# Tuning an antibody Fv against an AlpA family regulator

The target is an AlpA family transcriptional regulator from Burkholderiales, possibly a single domain of it: MDAQTQAPALHLAHTAKPVTPRDRLIRLPQVVAVVNFQKSTIYGWIKEGKFPRPIQIGRMSAWPESAVHQWVQDRIQEAQQ

The starting antibody Fv: VH: EVQLVESGGGLVQPGGSLRLSCAASGFTFSSYDMHWVRQAPGKGLEWVASIDLKGGYTYYADSVKGRFTISADTSKNTAYLQMNSLRAEDTAVYYCARSSEFDYYSGSYTMVYWGQGTLVTVSS VL: DIQMTQSPSSLSASVGDRVTITCRASQSIHNYLAWYQQKPGKAPKLLIYSASSLQSGVPSRFSGSRSGTDFTLTISSLQPEDFATYYCQQSRYYGTFPTFGQGTKVEIK

Structure prediction before any mutation:
Amino acid sequence: MDAQTQAPALHLAHTAKPVTPRDRLIRLPQVVAVVNFQKSTIYGWIKEGKFPRPIQIGRMSAWPESAVHQWVQDRIQEAQQ
Amino acid sequence: EVQLVESGGGLVQPGGSLRLSCAASGFTFSSYDMHWVRQAPGKGLEWVASIDLKGGYTYYADSVKGRFTISADTSKNTAYLQMNSLRAEDTAVYYCARSSEFDYYSGSYTMVYWGQGTLVTVSS
Amino acid sequence: DIQMTQSPSSLSASVGDRVTITCRASQSIHNYLAWYQQKPGKAPKLLIYSASSLQSGVPSRFSGSRSGTDFTLTISSLQPEDFATYYCQQSRYYGTFPTFGQGTKVEIK
């Protein structure tokens, strides 16, 4: 894969490495749906450095969908160790 | 040209306080995470604190939590480290550093630009 | 916390030698690994980010690689200006905070 400057999200993939599908930005309700925890818990984790911080776009907070899924996979993998 | 210049280091007694400054230039200050990293004489590097200026989040190493406060003044393009209740083990050269633009694939704690450091000595 | 175990703590090598420094993470950090060079009296300088990407302006004799939780910095042909201490740093932005390896001092024979 030809890694280049990524357009819609700030700094998506520049690499010859893993093929990164086109990512999309998701807002807090979608983040809640993916991780299945309340928003107050998610923001508590962000404050503690335990969950990916959002990208600020104007007044809006958004996350790359792939970052949220990676967080989930990391938690699953850590539980199996 | 990106430049980071630390100041405010010096000699202080245990239990004392000191405020370090990191004056930044050559980039849009509010767009980047800023960090403090210290190095005790003859020792390795130790992360101390970080500030995410866009999100307003601050993070601290356990060894300094409750005693140190990272902050910034975007009108002055300056980050600060307020150090209270200083101990002998806080003696170090303190560097400020700036990350790359936040990148979920490369990580936000990669420190691309560093200042020259300022020495803090905590001694009776 | 994620511990970064770096080895060796020091080494001596001749100009032209291939030098290898390793760093092991206590758990998965994906490719969130940086390598820094520090010369005496100077601030650290970023060499490698994302485990294997060469920072702009860094000579191509420096390279980084990853195998699982083991990371390697290689200097393919050591030069006199490469006398320095090298640090790895896990740079993952969630679930942990930055941690540096203890350093590897490279001395020229």
């Amino acid at each position: 894969m030809d890694a280049q400057t990524q357009a819609p999200a700030l700094h998506l993939a520049h690499t010859a490495k893993p093929v990164t599908p086109r990512d999309r930005l998701i807002r807090l309700p979608q983040v809640v749906a993916v991780v299945n925890f309340q928003k107050s818990t998610i923001y508590g984790w962000i404050k503690e450095g335990k969950f990916p911080r959002p990208i600020q776009i104007g007044r809006m907070s958004a996350w790359p969908e792939s970052a949220v899924h990676q967080w989930v996979q990391d938690r699953i993998q850590e539980a199996q160790q | 040209e990106v430049q980071l210049v630390e100041s405010g280091g010096g000699l202080v007694q245990p239990g004392g306080s000191l405020r370090l400054s990191c004056a930044a230039s050559g980039f849009t200050f509010s767009s980047y995470d800023m960090h403090w990293v210290r190095q005790a004489p003859g020792k390795g590097l130790e992360w101390v604190a970080s500030i995410d200026l866009k999100g307003g989040y601050t993070y601290y190493a356990d060894s300094v939590k409750g005693r140190f406060t990272i902050s910034a003044d975007t009108s002055k393009n300056t980050a600060y480290l307020q150090m209270n209740s200083l101990r002998a083990e806080d003696t170090a050269v303190y560097y400020c550093a700036r990350s790359s633009e936040f990148d979920y694939y490369s990580g936000s704690y990669t420190m691309v630009y560093w200042g020259q450091g300022t020495l803090v000595t905590v001694s009776s | 916390d994620i511990q970064m175990t770096q080895s060796p703590s020091s080494l001596s090598a001749s100009v032209g030698d291939r030098v290898t420094i390793t760093c092991r993470a206590s758990q998965s950090i994906h490719n969130y690994l940086a390598w820094y060079q520090q010369k005496p009296g100077k601030a650290p300088k970023l060499l490698i980010y994302s485990a294997s990407s060469l920072q702009s302006g860094v000579p191509s004799r420096f390279s980084g690689s990853r195998s699982g939780t083991d990371f390697t910095l290689t200097i393919s042909s050591l030069q006199p200006e490469d006398f320095a201490t090298y640090y790895c740093q896990q740079s993952r932005y969630y679930g942990t905070f930055p941690t540096f390896g203890q350093g590897t001092k490279v001395e020229i024979k």

The site centers on target residues I46 to Q56, which run from a helix through a loop into a strand, plus a second patch from P64 to R75. At the start, heavy D33 and D52 form salt bridges with target R53. Heavy Y57, Y59 and Y104 lie against the surrounding surface, while light Y93 and Y94 cover target P52.

Nothing here has been tested at the bench, so every structure and every effect on binding is a model's prediction. Binder residues are labeled heavy or light and numbered sequentially along each chain, not by an antibody scheme. Each candidate is built on the baseline, the best design up to that point, and compared with it.

## CDR-H2 and the surface around R53

The first candidate, heavy T58P, scores below the baseline. The threonine only grazes target K47, and the proline makes no lasting contact. The Fv settles differently: heavy Y57 and Y59 come off target R53 and heavy Y104 loses its hydrogen bond to that residue's backbone, although CDR-H3 picks up other contacts. Proline restricts the backbone and removes an NH, which may displace the tyrosines on either side.

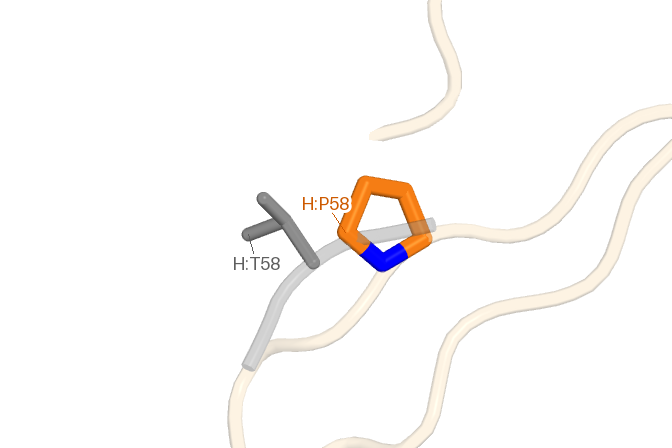
Heavy T58P, with no target residue near enough to draw; close-ups show old side chains in gray, new ones in orange and target residues in blue. Here and below, any dashes link polar atoms that lie close in one sampled model; the description keeps to bonds found in a majority of the models.

Heavy Y59R, heavy Y104R and light G95K together are strongly disfavored by the calculation. In the baseline, these residues hydrogen bond to the target backbone at I46, R53 and G49, respectively, and both tyrosines add broad surface contact. The candidate cannot be placed reliably on the target. Adding positive charges around target R53 and K47 is a plausible cause, but no single swap can be blamed.

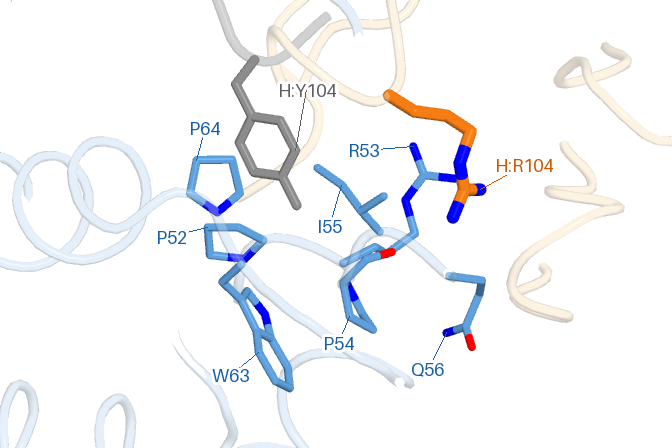
Heavy Y104R overlaid on the earlier design's pose, with target P52 to Q56, W63 and P64.

With heavy G55N, the design scores above the baseline. The glycine has no consistent contact, whereas the asparagine rests against target P54 and Q56 and hydrogen bonds to both, through the backbone in the case of P54. The Fv moves as it does so. A small neutral amide can donate and accept hydrogen bonds, which seems to suit this strand edge. Heavy N55 joins the baseline.

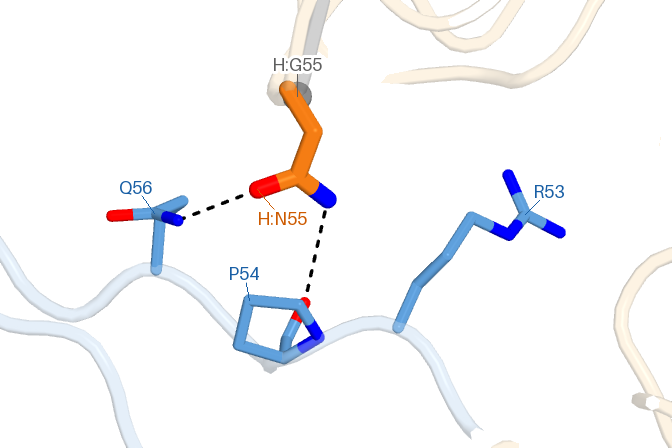
Heavy G55N beside target R53, P54 and Q56.

## CDR-H2 together with the other loops

The next candidate combines heavy N55D, heavy G107Y and light Y94F, and it scores far below the baseline. No dependable binding mode emerges. Aspartate lacks the amide donor that heavy N55 can offer target P54 and Q56. Phenylalanine keeps the ring that light Y94 sets against target F51, P52 and W71, but drops the hydroxyl available for hydrogen bonds to W71's backbone and D74. Heavy G107 has no regular contact, and a tyrosine there might crowd the loop. Any of these could be responsible.

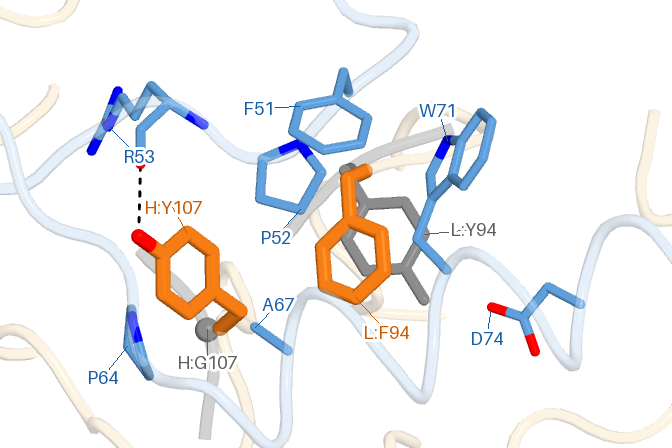
Light Y94F and heavy G107Y, with target F51, P52, R53, P64, A67, W71 and D74.

Heavy D33P, light L54A and light Y94H are also heavily disfavored as a set, and the model finds no convincing complex. Proline cannot make heavy D33's salt bridge to target R53. Histidine is shorter and more polar than light Y94, so it may fill the patch at target F51, P52 and W71 poorly. Light L54 sits away from the interface, making it the least obvious suspect.

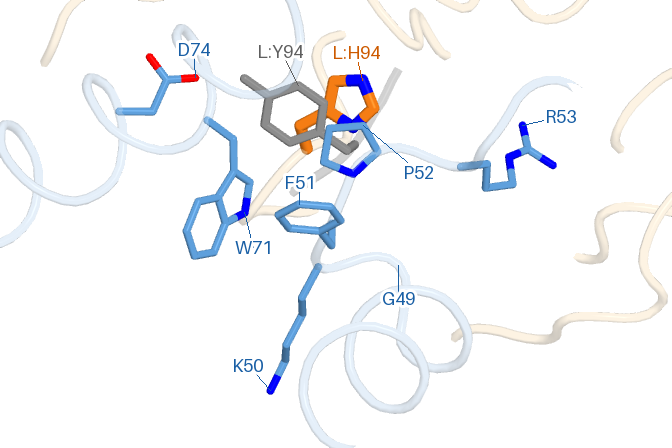
Light Y94H, with target G49 to R53, W71 and D74.

## Back to CDR-H2

Heavy Y59K on its own falls far below the baseline. The tyrosine hydrogen bonds to the backbone of target I46 and lies across E48, G49 and R53; with lysine, the docking becomes too uncertain to read. Target E48 might look like a partner for a positive charge, but K47 and R53 are close too. The position probably needs the flat ring and its hydroxyl, which would also fit the earlier result with arginine.

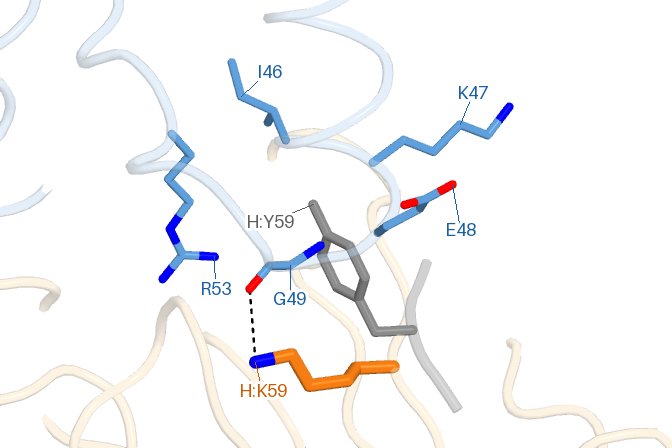
Heavy Y59K, with target I46, K47, E48, G49 and R53.

The calculation strongly disfavors heavy D52N. Asparagine is nearly the same size as aspartate and still touches target R53, but the salt bridge is gone. The Fv repositions, and heavy N55 loses its hydrogen bonds to target P54 and Q56. New CDR-H3 contacts do not compensate. Since shape hardly changes, this is good evidence that the negative charge itself matters.

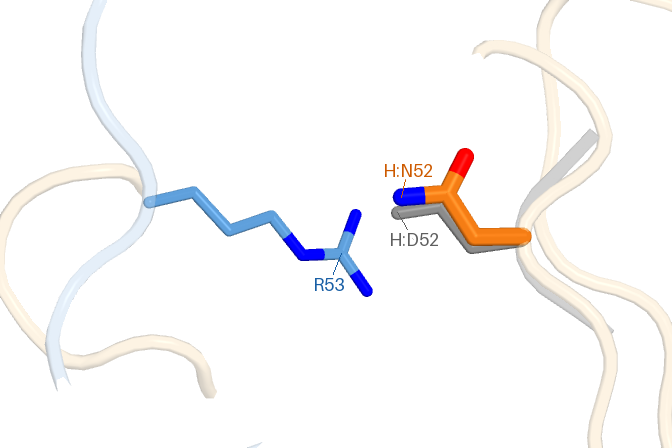
Heavy D52N beside target R53, with the old binder overlaid on the new pose.

Pairing heavy K54G with heavy N55Y gives a candidate that scores well below the baseline, by a large margin. The glycine gives up the lysine's contact with target Q56. The tyrosine keeps hydrogen bonds to target P54 and Q56 and also reaches R53, which looks fine locally. However, heavy Y57 and Y59 slip off target R53, and light H30 no longer rests against Q70. The larger ring or the more flexible backbone may be disturbing the wider fit.

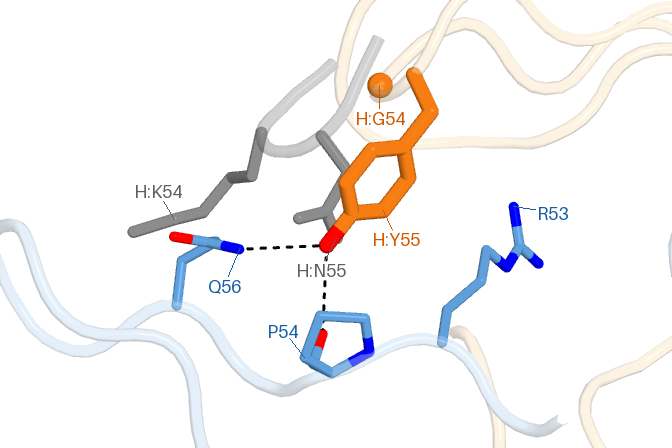
Heavy N55Y and K54G, with target R53, P54 and Q56.

Heavy Y57L plus heavy E101S is favored by the calculation. Leucine meets the same target residues as the tyrosine, I46, K47 and R53, so a smaller aliphatic group appears sufficient against isoleucine and the carbon stems of the basic residues. Heavy position 101 makes no persistent contact in either form. In the adjusted complex, light Y93 also reaches target A67. The contacts do not reveal which swap helps, and both are carried forward.

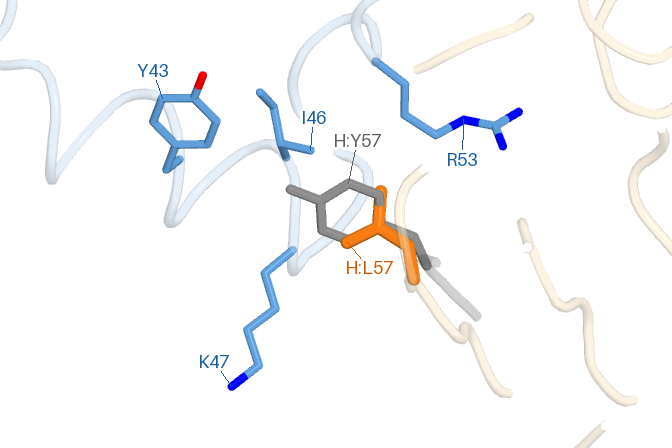
Heavy Y57L, with target Y43, I46, K47 and R53.

## CDR-H3 and its partners

Heavy S108E with light Q27Y lands far below the new baseline. The serine hydrogen bonds to target R53, but the glutamate forms no stable contact, despite its complementary charge. Light Q27 only brushes target E78, and the tyrosine loses even that. The Fv reorients, taking heavy L57 and Y59 off target R53. Glutamate may be too long for this spot, though the light swap could contribute.

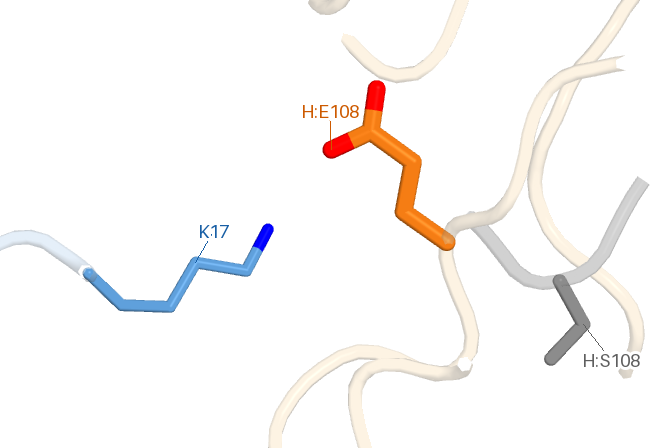
Heavy S108E, with the old binder overlaid on the new pose and target K17 drawn.

A candidate carrying heavy D52H, Y59N and S108T is strongly disfavored, leaving no trustworthy docked structure. All of the original residues touch target R53. Histidine removes the negative charge, asparagine removes the ring, and threonine keeps a hydroxyl but adds a methyl branch. The earlier single swaps at heavy 52 and 59 suggest those losses could suffice, so this says little about threonine.

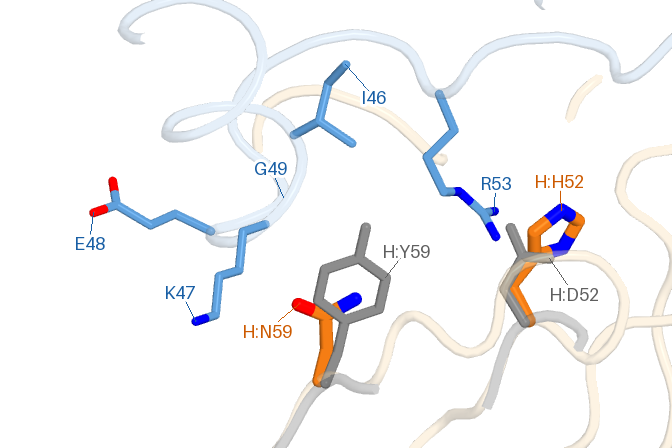
Heavy Y59N and D52H overlaid on the earlier design's pose, with target I46 to G49 and R53.

## The light chain side and the base of CDR-H3

Light Y93F scores below the baseline. The tyrosine sits against target P52 and A67, while the phenylalanine leaves both and only skims R53. Heavy Y104 also loses its contact with target A67 and its hydrogen bond to the R53 backbone. The hydroxyl has no hydrogen bond to the target, so any role it plays in positioning the ring is probably indirect.

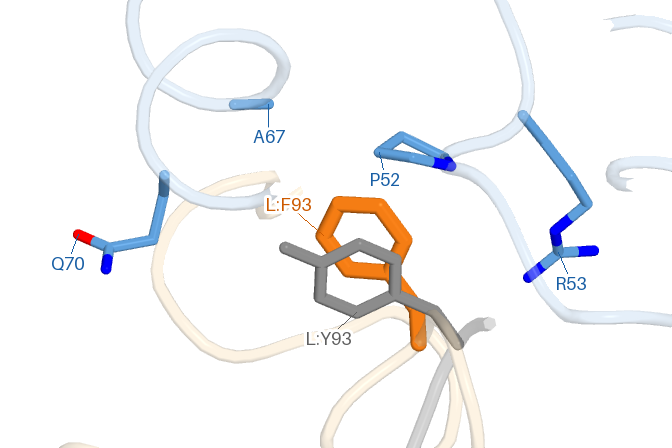
Light Y93F, with target P52, R53, A67 and Q70.

For light H30E, the calculation is essentially indifferent. The histidine rests against target Q70 and hydrogen bonds to Q70 and D74. Glutamate loses those interactions and brings a negative charge near D74, and light F97 comes off target G49. The contacts would suggest a penalty and do not explain its absence. The baseline keeps histidine.

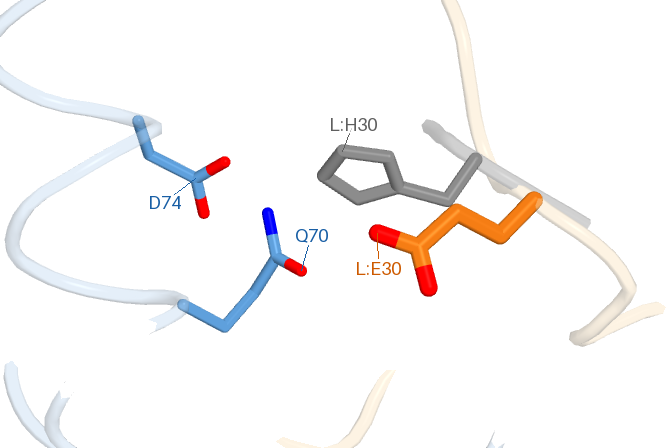
Light H30E beside target Q70 and D74.

Light H30S likewise scores about level with the baseline, which stays unchanged. The short serine makes no sustained contact with the target. Taken with the glutamate result, this suggests that the histidine's hydrogen bonds add little net benefit, perhaps because water can replace them at the rim.

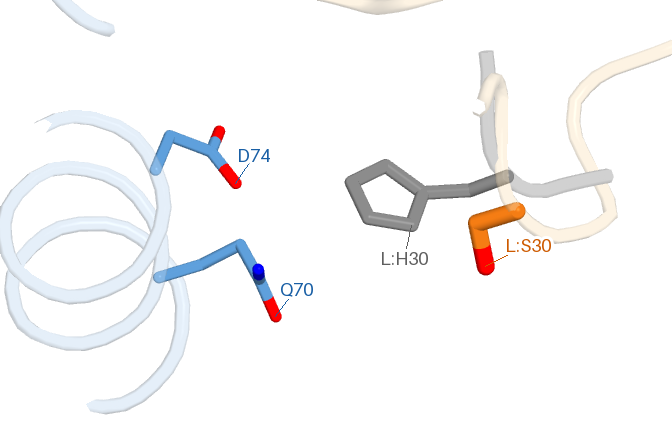
Light H30S beside target Q70 and D74.

Heavy T110G is disfavored by the calculation. Neither residue engages the target consistently, yet the complex rearranges. Heavy S108 loses its hydrogen bond to target R53, heavy F102 leaves I55, and a salt bridge from light R92 to target D74 breaks, while heavy Y105 gains contact with D23. Glycine may loosen CDR-H3 enough to unsettle the residues that do touch.

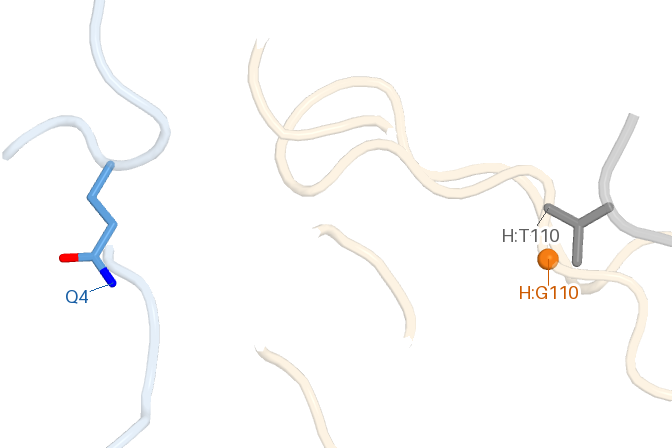
Heavy T110G, with target Q4.

Light Y32F, S91Y and Y93F together score above the baseline, and all are kept. Light positions 32 and 91 have no steady contact before or after, but this time light F93 stays against target P52 and A67. Heavy Y105 gains a hydrogen bond to target S66 and contact with A67, and light Y94 leans onto D74. Heavy F102's contact with target I55 and light R92's salt bridge are lost. Because light Y93F alone is disfavored on the same baseline, one or both companion swaps seem to change its setting, perhaps by supporting CDR-L3.

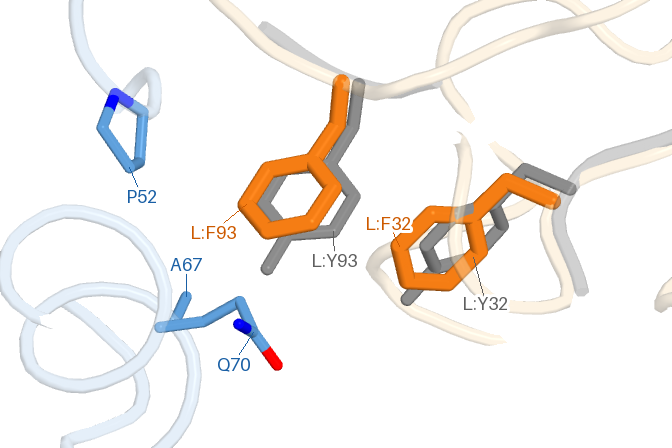
Light Y93F and Y32F, with target P52, A67 and Q70.

## The overall picture

That last candidate is the best overall and scores far above the start, with a confidently modelled interface. It carries heavy G55N, Y57L and E101S, and light Y32F, S91Y and Y93F.

Its sequence: VH: EVQLVESGGGLVQPGGSLRLSCAASGFTFSSYDMHWVRQAPGKGLEWVASIDLKNGLTYYADSVKGRFTISADTSKNTAYLQMNSLRAEDTAVYYCARSSSFDYYSGSYTMVYWGQGTLVTVSS VL: DIQMTQSPSSLSASVGDRVTITCRASQSIHNFLAWYQQKPGKAPKLLIYSASSLQSGVPSRFSGSRSGTDFTLTISSLQPEDFATYYCQQYRFYGTFPTFGQGTKVEIK

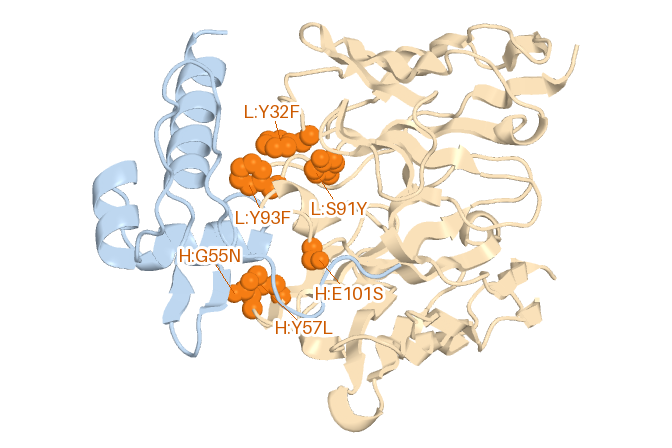
The final complex, with the target in pale blue, the binder in pale orange and side chains that differ from the start as orange spheres.

The predictions favor a binder organized around target R53, with aspartates at heavy 33 and 52, serine at heavy 108, and tyrosines at heavy 59 and 104 that combine surface contact with hydrogen bonds to the target backbone. The evidence is cleanest for the charge at heavy 52 and the tyrosine at heavy 59, each tested alone.

Around that center, they favor asparagine at heavy 55 facing target P54 and Q56, and accept leucine at heavy 57 against I46. On the light side, the best design keeps aromatic rings at 93 and 94 over target P52, with light Y94 also hydrogen bonding to D74. Phenylalanine at light 93 is favored only alongside its companion swaps, whereas light 30 tolerates quite different polar side chains.

The predictions argue against neutralizing heavy D52 or trading the interface tyrosines for positive residues. They also warn against proline at heavy 58 and glycine at heavy 110, positions that have little or no contact with the target but appear to hold the contacting loops in place.